Designing a minibinder against a Luteolibacter DUF6799 protein

The target is a DUF6799 domain-containing protein from Luteolibacter.

Target sequence: MKTTSIALAILPLLTANVMARPFDSIQPTRSGGLSSTSRITTTDRLMKMDDRVVIVRQGRAIPMTAETTLTNGSRVSLDGTLISQSGSRQKLPDCTVLGPDGGRVPDHASRVVMIDGQMMVMRDGATRRMEMSTSLGSGRTVTQDGYLIEGSRKREIPEGAIFTIGSSAR

Starting binder sequence: SEEDKKEMEEMMKQMNEALDRIAKAEKKSDERLEAVMEFFKVYNKFLKAIEEKGLKGYMLMALILESLFSYIMSQ

Folding the sequences together gives this model.
Amino acid sequence: MKTTSIALAILPLLTANVMARPFDSIQPTRSGGLSSTSRITTTDRLMKMDDRVVIVRQGRAIPMTAETTLTNGSRVSLDGTLISQSGSRQKLPDCTVLGPDGGRVPDHASRVVMIDGQMMVMRDGATRRMEMSTSLGSGRTVTQDGYLIEGSRKREIPEGAIFTIGSSAR
Amino acid sequence: SEEDKKEMEEMMKQMNEALDRIAKAEKKSDERLEAVMEFFKVYNKFLKAIEEKGLKGYMLMALILESLFSYIMSQ
Repeated sequence: MKTTSIALAILPLLTANVMARPFDSIQPTRSGGLSSTSRITTTDRLMKMDDRVVIVRQGRAIPMTAETTLTNGSRVSLDGTLISQSGSRQKLPDCTVLGPDGGRVPDHASRVVMIDGQMMVMRDGATRRMEMSTSLGSGRTVTQDGYLIEGSRKREIPEGAIFTIGSSAR
Repeated sequence: SEEDKKEMEEMMKQMNEALDRIAKAEKKSDERLEAVMEFFKVYNKFLKAIEEKGLKGYMLMALILESLFSYIMSQ
């Protein structure tokens, strides 16, 4: 598949037409839709909106129609309640954004991003090559050669993945 | 405010144009890196405006744009 074809399909989604029709895109006319029972990915975000949760995936906002399990083992209910592995429940404040690991994503967070095989650091409006391993907090570290280290585990970071810096999640 | 809406919409347009250039550029080219850096420059301004002006309604759009960036790069 050519990059040009992808750009054409995505560009109309970002234009006034897509922005003028986000409700059509997030209204599930199909039973269950894409978002039902789907596994959360490393680039997904969840956002609490009123008494509902929206999954942001592949450039689209999809209503969450089934409980989602995060990579830290927590679950998010349809009404925006976070349920820990221990069973404790916390109703998320409106507009809360969660990463796939359950970490909160602040509006202004610094980020690291995988671009064309090179880790980059985005901080204070500037983006530069990662020159040394960067701690994300909560025992997670990103190496400049593109690996995520969590305790003793080391996983390759996919192209385009974005991680927030300084966001603390247990 | 109406002026705030116009500013936010202009930033969204700029980010969309940058995403288009990223998608069309050859991988690992200087052109692609330049477009990526322009995207994040505007994206950071967009997030800062949301925070400073209390425009939380735009937060969903910021997430969508971030997600599109990741999707484009993964292709």

All structures and effects on binding here are computed predictions, not measurements.

Q: How would the replacement M61N, in helix 3, change the binder's engagement with the target?

A: Predicted engagement is essentially unchanged. The binder's Met61 rests on target Met19, whereas Asn61 only grazes target Val18. The binder shifts, and that methionine contact seems dispensable. The starting design remains the baseline, the best design so far.

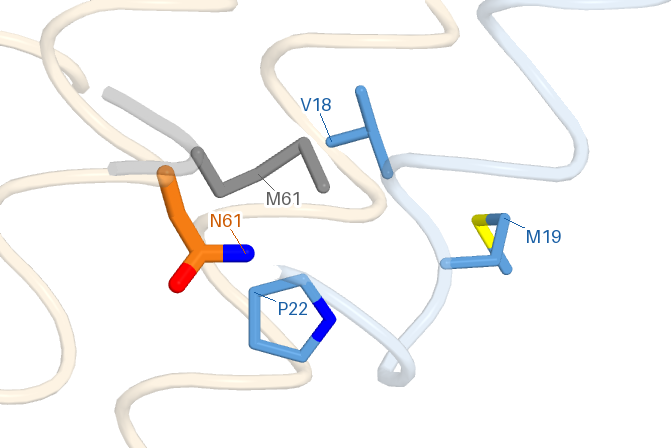
M61N beside target Val18, Met19 and Pro22, with the old side chain gray, the new one orange and target residues blue. Dashes in these pictures mark polar contacts in a single prediction; a bond that most other predictions lack is treated as absent in the text.

Q: Does Y71H, near the end of helix 3, strengthen binding?

A: No, predicted binding gets weaker. The binder's Tyr71 lies against target Gln58, and with the smaller, more polar histidine the variant cannot be placed reliably. Tyrosine stays.

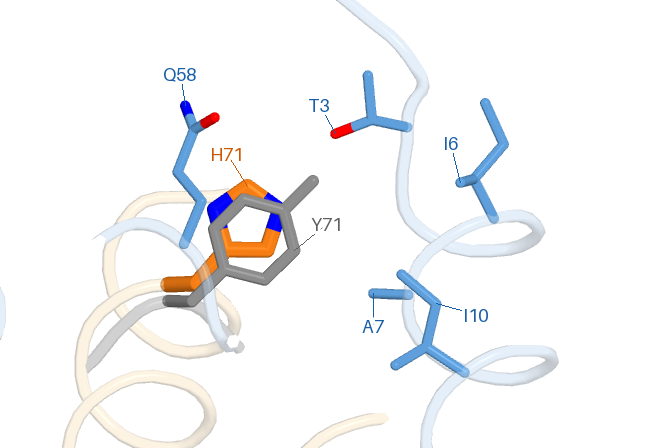
Y71H with target Ile6, Ile10 and Gln58.

Q: If the binder carried N16E/M37K/F40W/M61N, spanning all three helices, would its binding get stronger?

A: Yes, it is predicted to, and this variant becomes the baseline. In a shifted pose, Glu16 skims target Leu14 and Val18 instead of meeting Leu11, while Lys37 keeps methionine's contact with target Thr127. Trp40 retains target Met122 and Ile162 and trades Val113 for Arg111. Asn61 hydrogen-bonds to the backbone of target Ala20. No single replacement can be credited.

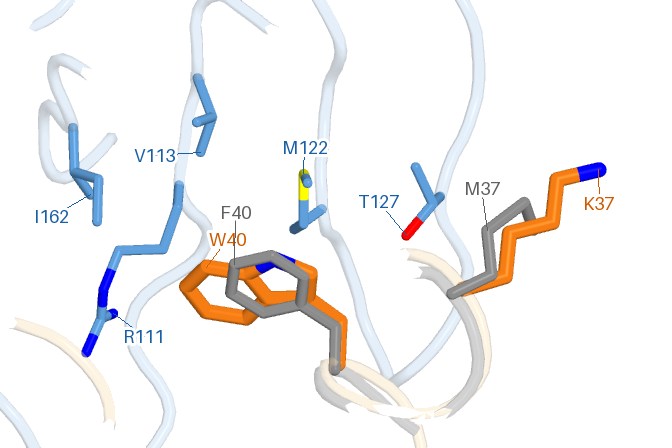
F40W and M37K with target Arg111, Val113, Met122, Thr127 and Ile162.

Q: How would L68Q, in helix 3, change engagement?

A: Modelled engagement stays about the same, so the baseline holds. Leu68 touches target Ile10 and Gly59; Gln68 keeps only Gly59 as the binder moves. The lost hydrophobic contact apparently matters little.

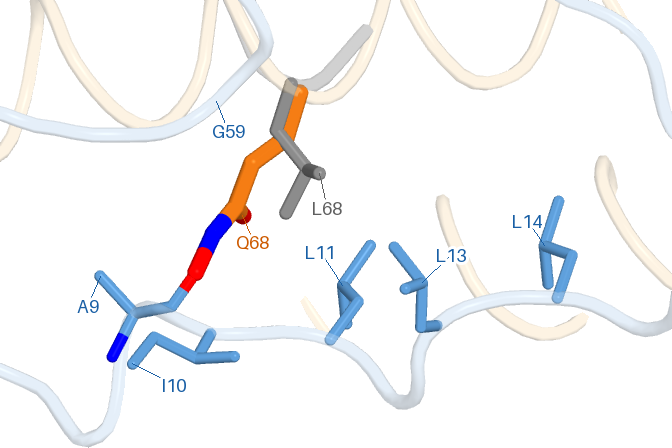
L68Q with target Ile10, Leu13 and Gly59.

Q: Does E16D/R32E/K41A/F69W strengthen binding?

A: No, computed binding weakens, and the variant is dropped. The binder repositions, with Asp16 against target Leu14. Trp69 leaves target Ile115 for Val113, Gly160 and Ile162, while Ala41 finds no lasting partner. Reversing Arg32's charge removes its salt bridge to target Asp116, and binder Lys28 loses its backbone hydrogen bond there too. Those losses may outweigh the new packing.

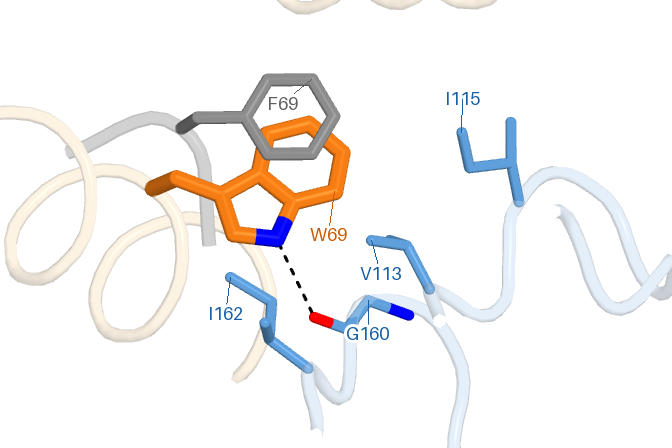
F69W with target Val113, Ile115, Gly160 and Ile162.

Q: If the current baseline carried Y71H, would its binding get stronger?

A: No, it is expected to weaken instead, so tyrosine stays. His71 meets target Gln58 just as Tyr71 does, so the contacts do not explain the loss.

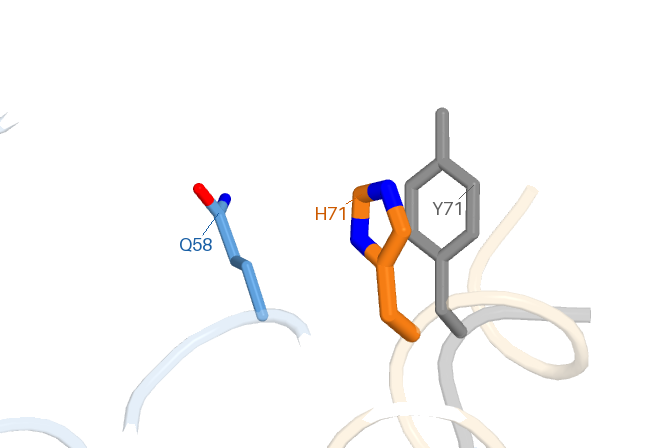
Y71H beside target Gln58.

Q: How would K41L, in helix 2, change engagement?

A: It leaves predicted engagement about level. Leu41 settles against target Gly125, which lysine only brushes, but a glycine offers little hydrophobic surface to bury. The baseline keeps Lys41.

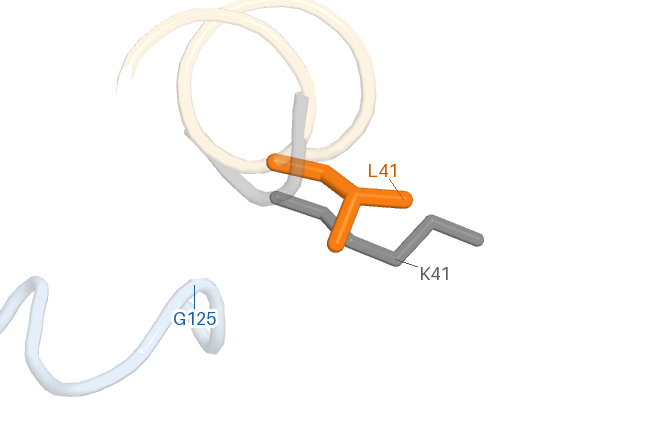
K41L beside target Gly125.

Q: Does Y43L/L68Q strengthen binding?

A: Yes, it strengthens predicted binding, and both replacements carry forward. In helix 2, Leu43 gives up tyrosine's faint contact with target Arg111. Gln68 again keeps target Gly59 and loses Ile10, and binder Trp40 gains target Val113. Since L68Q alone is neutral, the gain probably comes from Y43L or the pairing, perhaps by giving Trp40 room to settle.

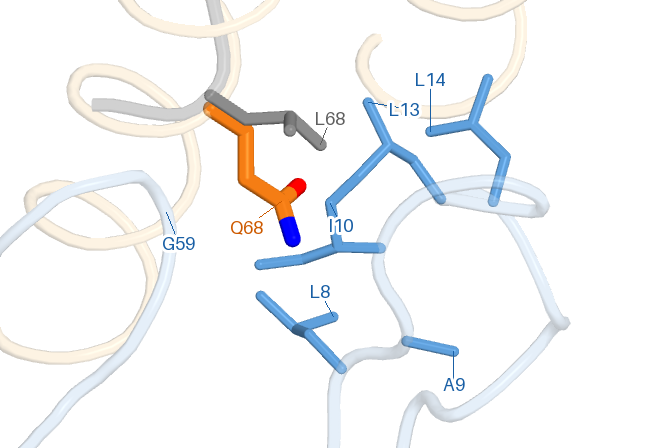
L68Q with target Ile10, Leu14 and Gly59.

Q: If the binder carried K41I/E51W, both in helix 2, would its binding get stronger?

A: No, it is predicted to weaken, and neither is kept. Ile41, like lysine, hardly reaches target Gly125. Trp51 lies on target Asp107 and His108, removing glutamate's like-charge approach to the former but also its hydrogen bond to the latter. Bulky hydrophobic groups may suit this polar patch poorly.

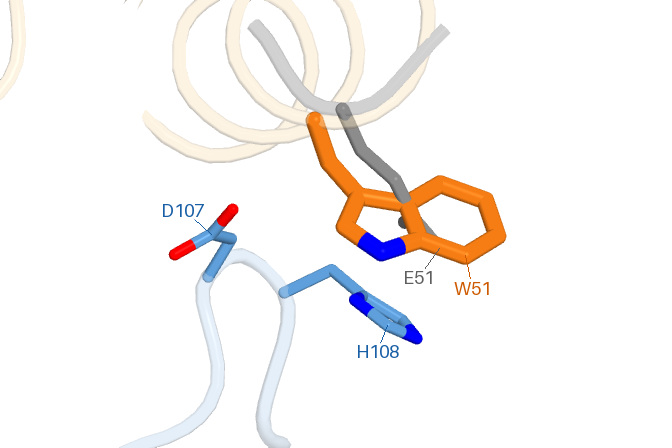
E51W with target Asp107 and His108.

Q: How would E16K/E66L change engagement?

A: It weakens predicted engagement greatly, so the baseline stands. Beforehand, Glu16 in helix 1 touches target Leu14, and Glu66 in helix 3 touches target Ile162 and forms a salt bridge with Arg111. The variant has no dependable placement. Leucine cannot make that bridge, a plausible cause, although E16K may contribute.

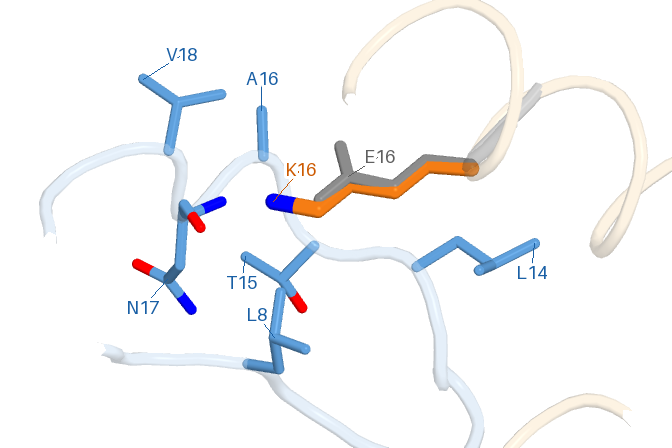
E16K, with the variant laid onto the earlier design's pose, near target Leu14, Thr15 and Val18.

Q: Does N44D, in helix 2, strengthen binding?

A: Yes, modelled binding strengthens, and Asp44 joins the baseline. It keeps asparagine's contacts with target Asp124 and Gly125 and adds hydrogen bonds to His108 and the Gly125 backbone. The carboxylate, a good hydrogen-bond acceptor, likely suits these partners. Meanwhile, binder Lys56 gains a salt bridge to target Asp107, and binder Glu51 loses its bond to His108.

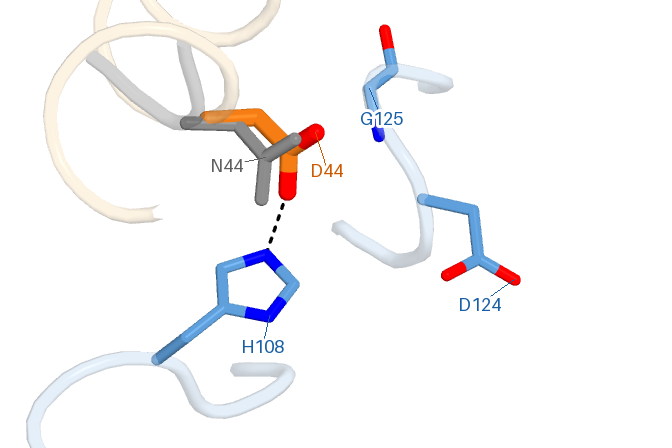
N44D with target His108, Asp124 and Gly125.

Q: If the binder carried L47Y/M59Y/I64Y/S70L, would its binding get stronger?

A: No, it is predicted to become far weaker, and the variant is discarded. In the baseline, Leu47 meets target His108, Met59 meets target Met47 and Asp107, Ile64 meets target Ala61, and Ser70 hydrogen-bonds to the backbone of target Gly160. The variant's pose is too uncertain to read. The tyrosines may crowd the interface, and leucine lacks serine's hydroxyl, but these effects cannot be separated.

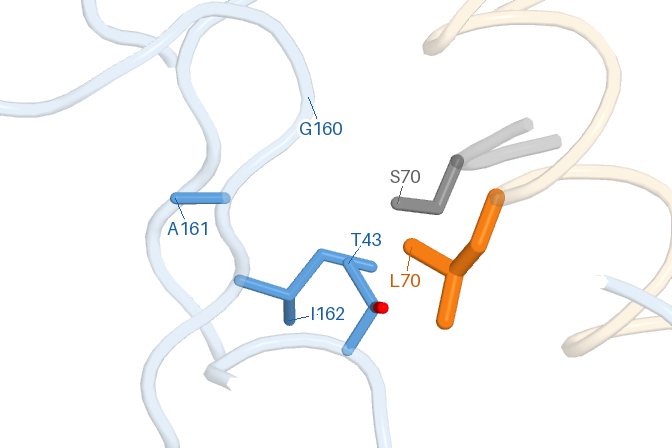
S70L with target Thr43, Gly160 and Ile162.

Q: How would M59K, in helix 3, change engagement?

A: It strengthens computed engagement and is kept. Met59 lies against target Met47 and Asp107. Lys59 instead forms a salt bridge with Asp107, taking over from binder Lys56, and hydrogen-bonds to the backbone of target Cys95. A long side chain with a positive tip seems to satisfy both partners.

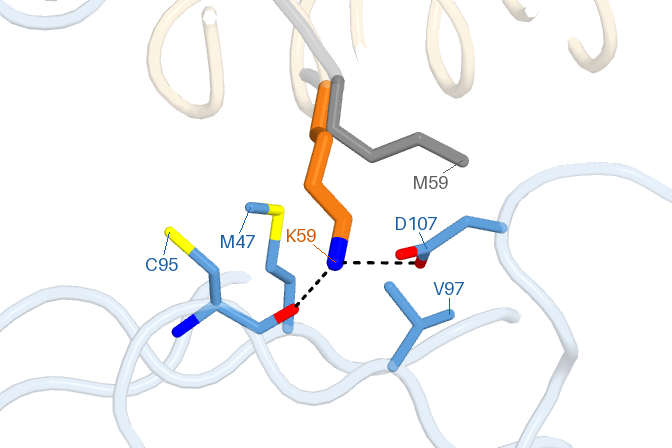
M59K with target Met47, Cys95 and Asp107.

Q: Does D44S/L60W strengthen binding?

A: No, predicted binding gets weaker, leaving the baseline in place. Ser44 still bonds to the backbone of target Gly125 but loses His108 and Asp124. Trp60, in helix 3, adds target Val54 to leucine's partners Met47, Met49 and Ala61, and the binder shifts. Either the lost hydrogen bond or the added bulk could be responsible.

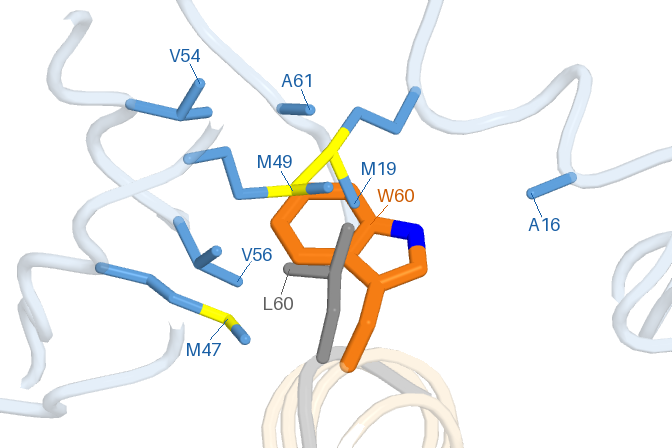
L60W with target Met47, Met49, Val54 and Ala61.

Q: If the binder carried Y71L, would its binding get stronger?

A: No, it is expected to stay about the same, and Tyr71 remains. Leu71 still rests on target Gln58 in an altered pose. With leucine tolerated and histidine disfavored, nonpolar surface may matter more here than an aromatic ring.

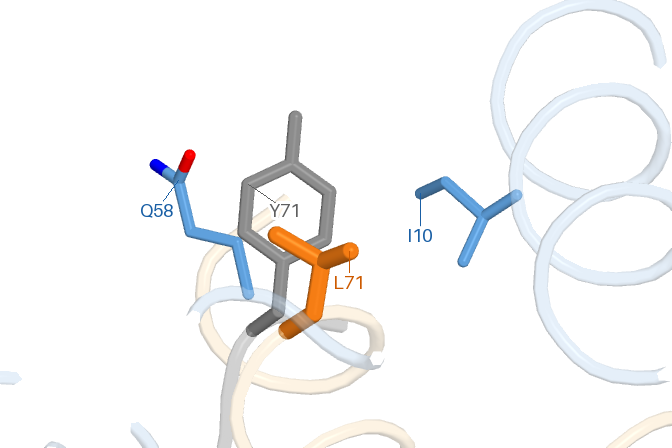
Y71L with target Ile10 and Gln58.

Q: How would W40F, restoring the starting residue in helix 2, change engagement?

A: It strengthens predicted engagement and enters the baseline. Phe40 keeps target Val113, Met122 and Ile162 and lets go of Arg111, while binder Glu66 and Phe69 gain contact with Ile162. The smaller ring may let its neighbors close around this hydrophobic patch. Tryptophan arrived within a favorable group, which need not make each member useful.

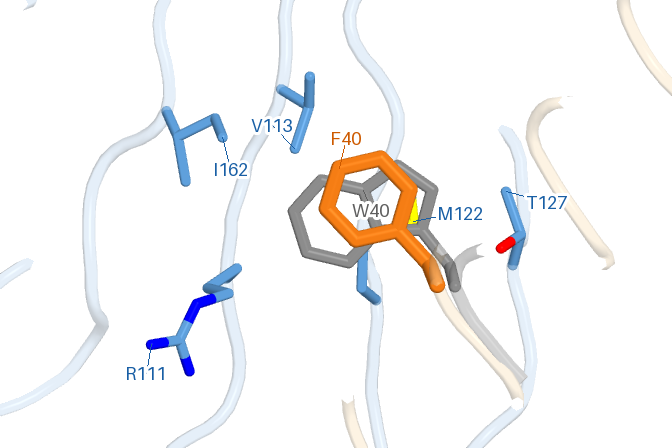
W40F with target Arg111, Val113, Met122 and Ile162.

Q: Does E51Q/L60K strengthen binding?

A: No, modelled binding weakens, and the pair is set aside. Gln51 leans more fully on target His108 than glutamate does. Lys60, however, keeps only target Met49, losing leucine's contacts with Met47 and Ala61. Placing a charge on this nonpolar surface is the likelier cause.

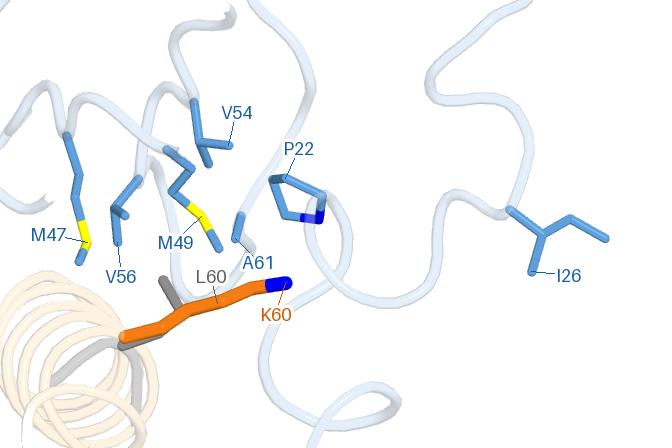
L60K with target Met47, Met49 and Ala61.

The best design overall carries N16E/M37K/Y43L/N44D/M59K/M61N/L68Q. Its interface is modelled with confidence, and its predicted binding is far better than the starting design's.

Final sequence: SEEDKKEMEEMMKQMEEALDRIAKAEKKSDERLEAVKEFFKVLDKFLKAIEEKGLKGYKLNALILESQFSYIMSQ

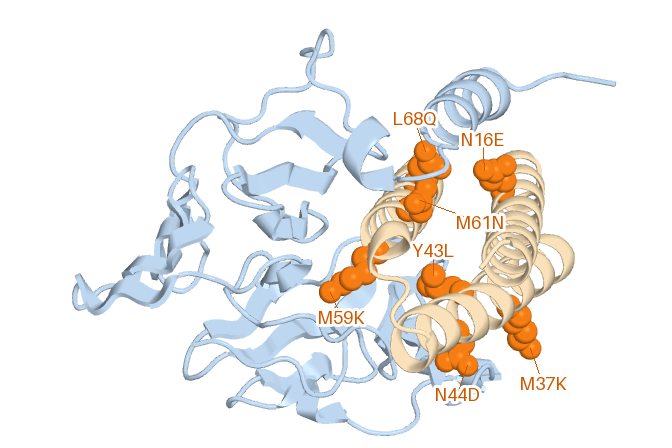
The final complex, with the target pale blue, the binder pale orange and side chains that differ from the start as orange spheres.

The predictions favor a binder whose helices 2 and 3 cover the target's hydrophobic patches with moderately sized nonpolar side chains. Binder Phe40 and Phe69 sit on target Val113 and Ile162, while binder Leu60, Leu63 and Ile64 cover the surface around target Met47 and Ala61. Binder position 71 accepts tyrosine or leucine.

Around these patches, the predictions favor matched polar partners. The clearest cases are binder Asp44 with target His108 and Gly125, and binder Lys59 with target Asp107 and Cys95. Grouped replacements also suggest keeping binder Arg32, Glu66 and Ser70, which pair respectively with target Asp116, Arg111 and the Gly160 backbone. The predictions argue against histidine at binder position 71 and, less directly, against charge at position 60, several bulky additions at once, and trading polar bonds for extra packing.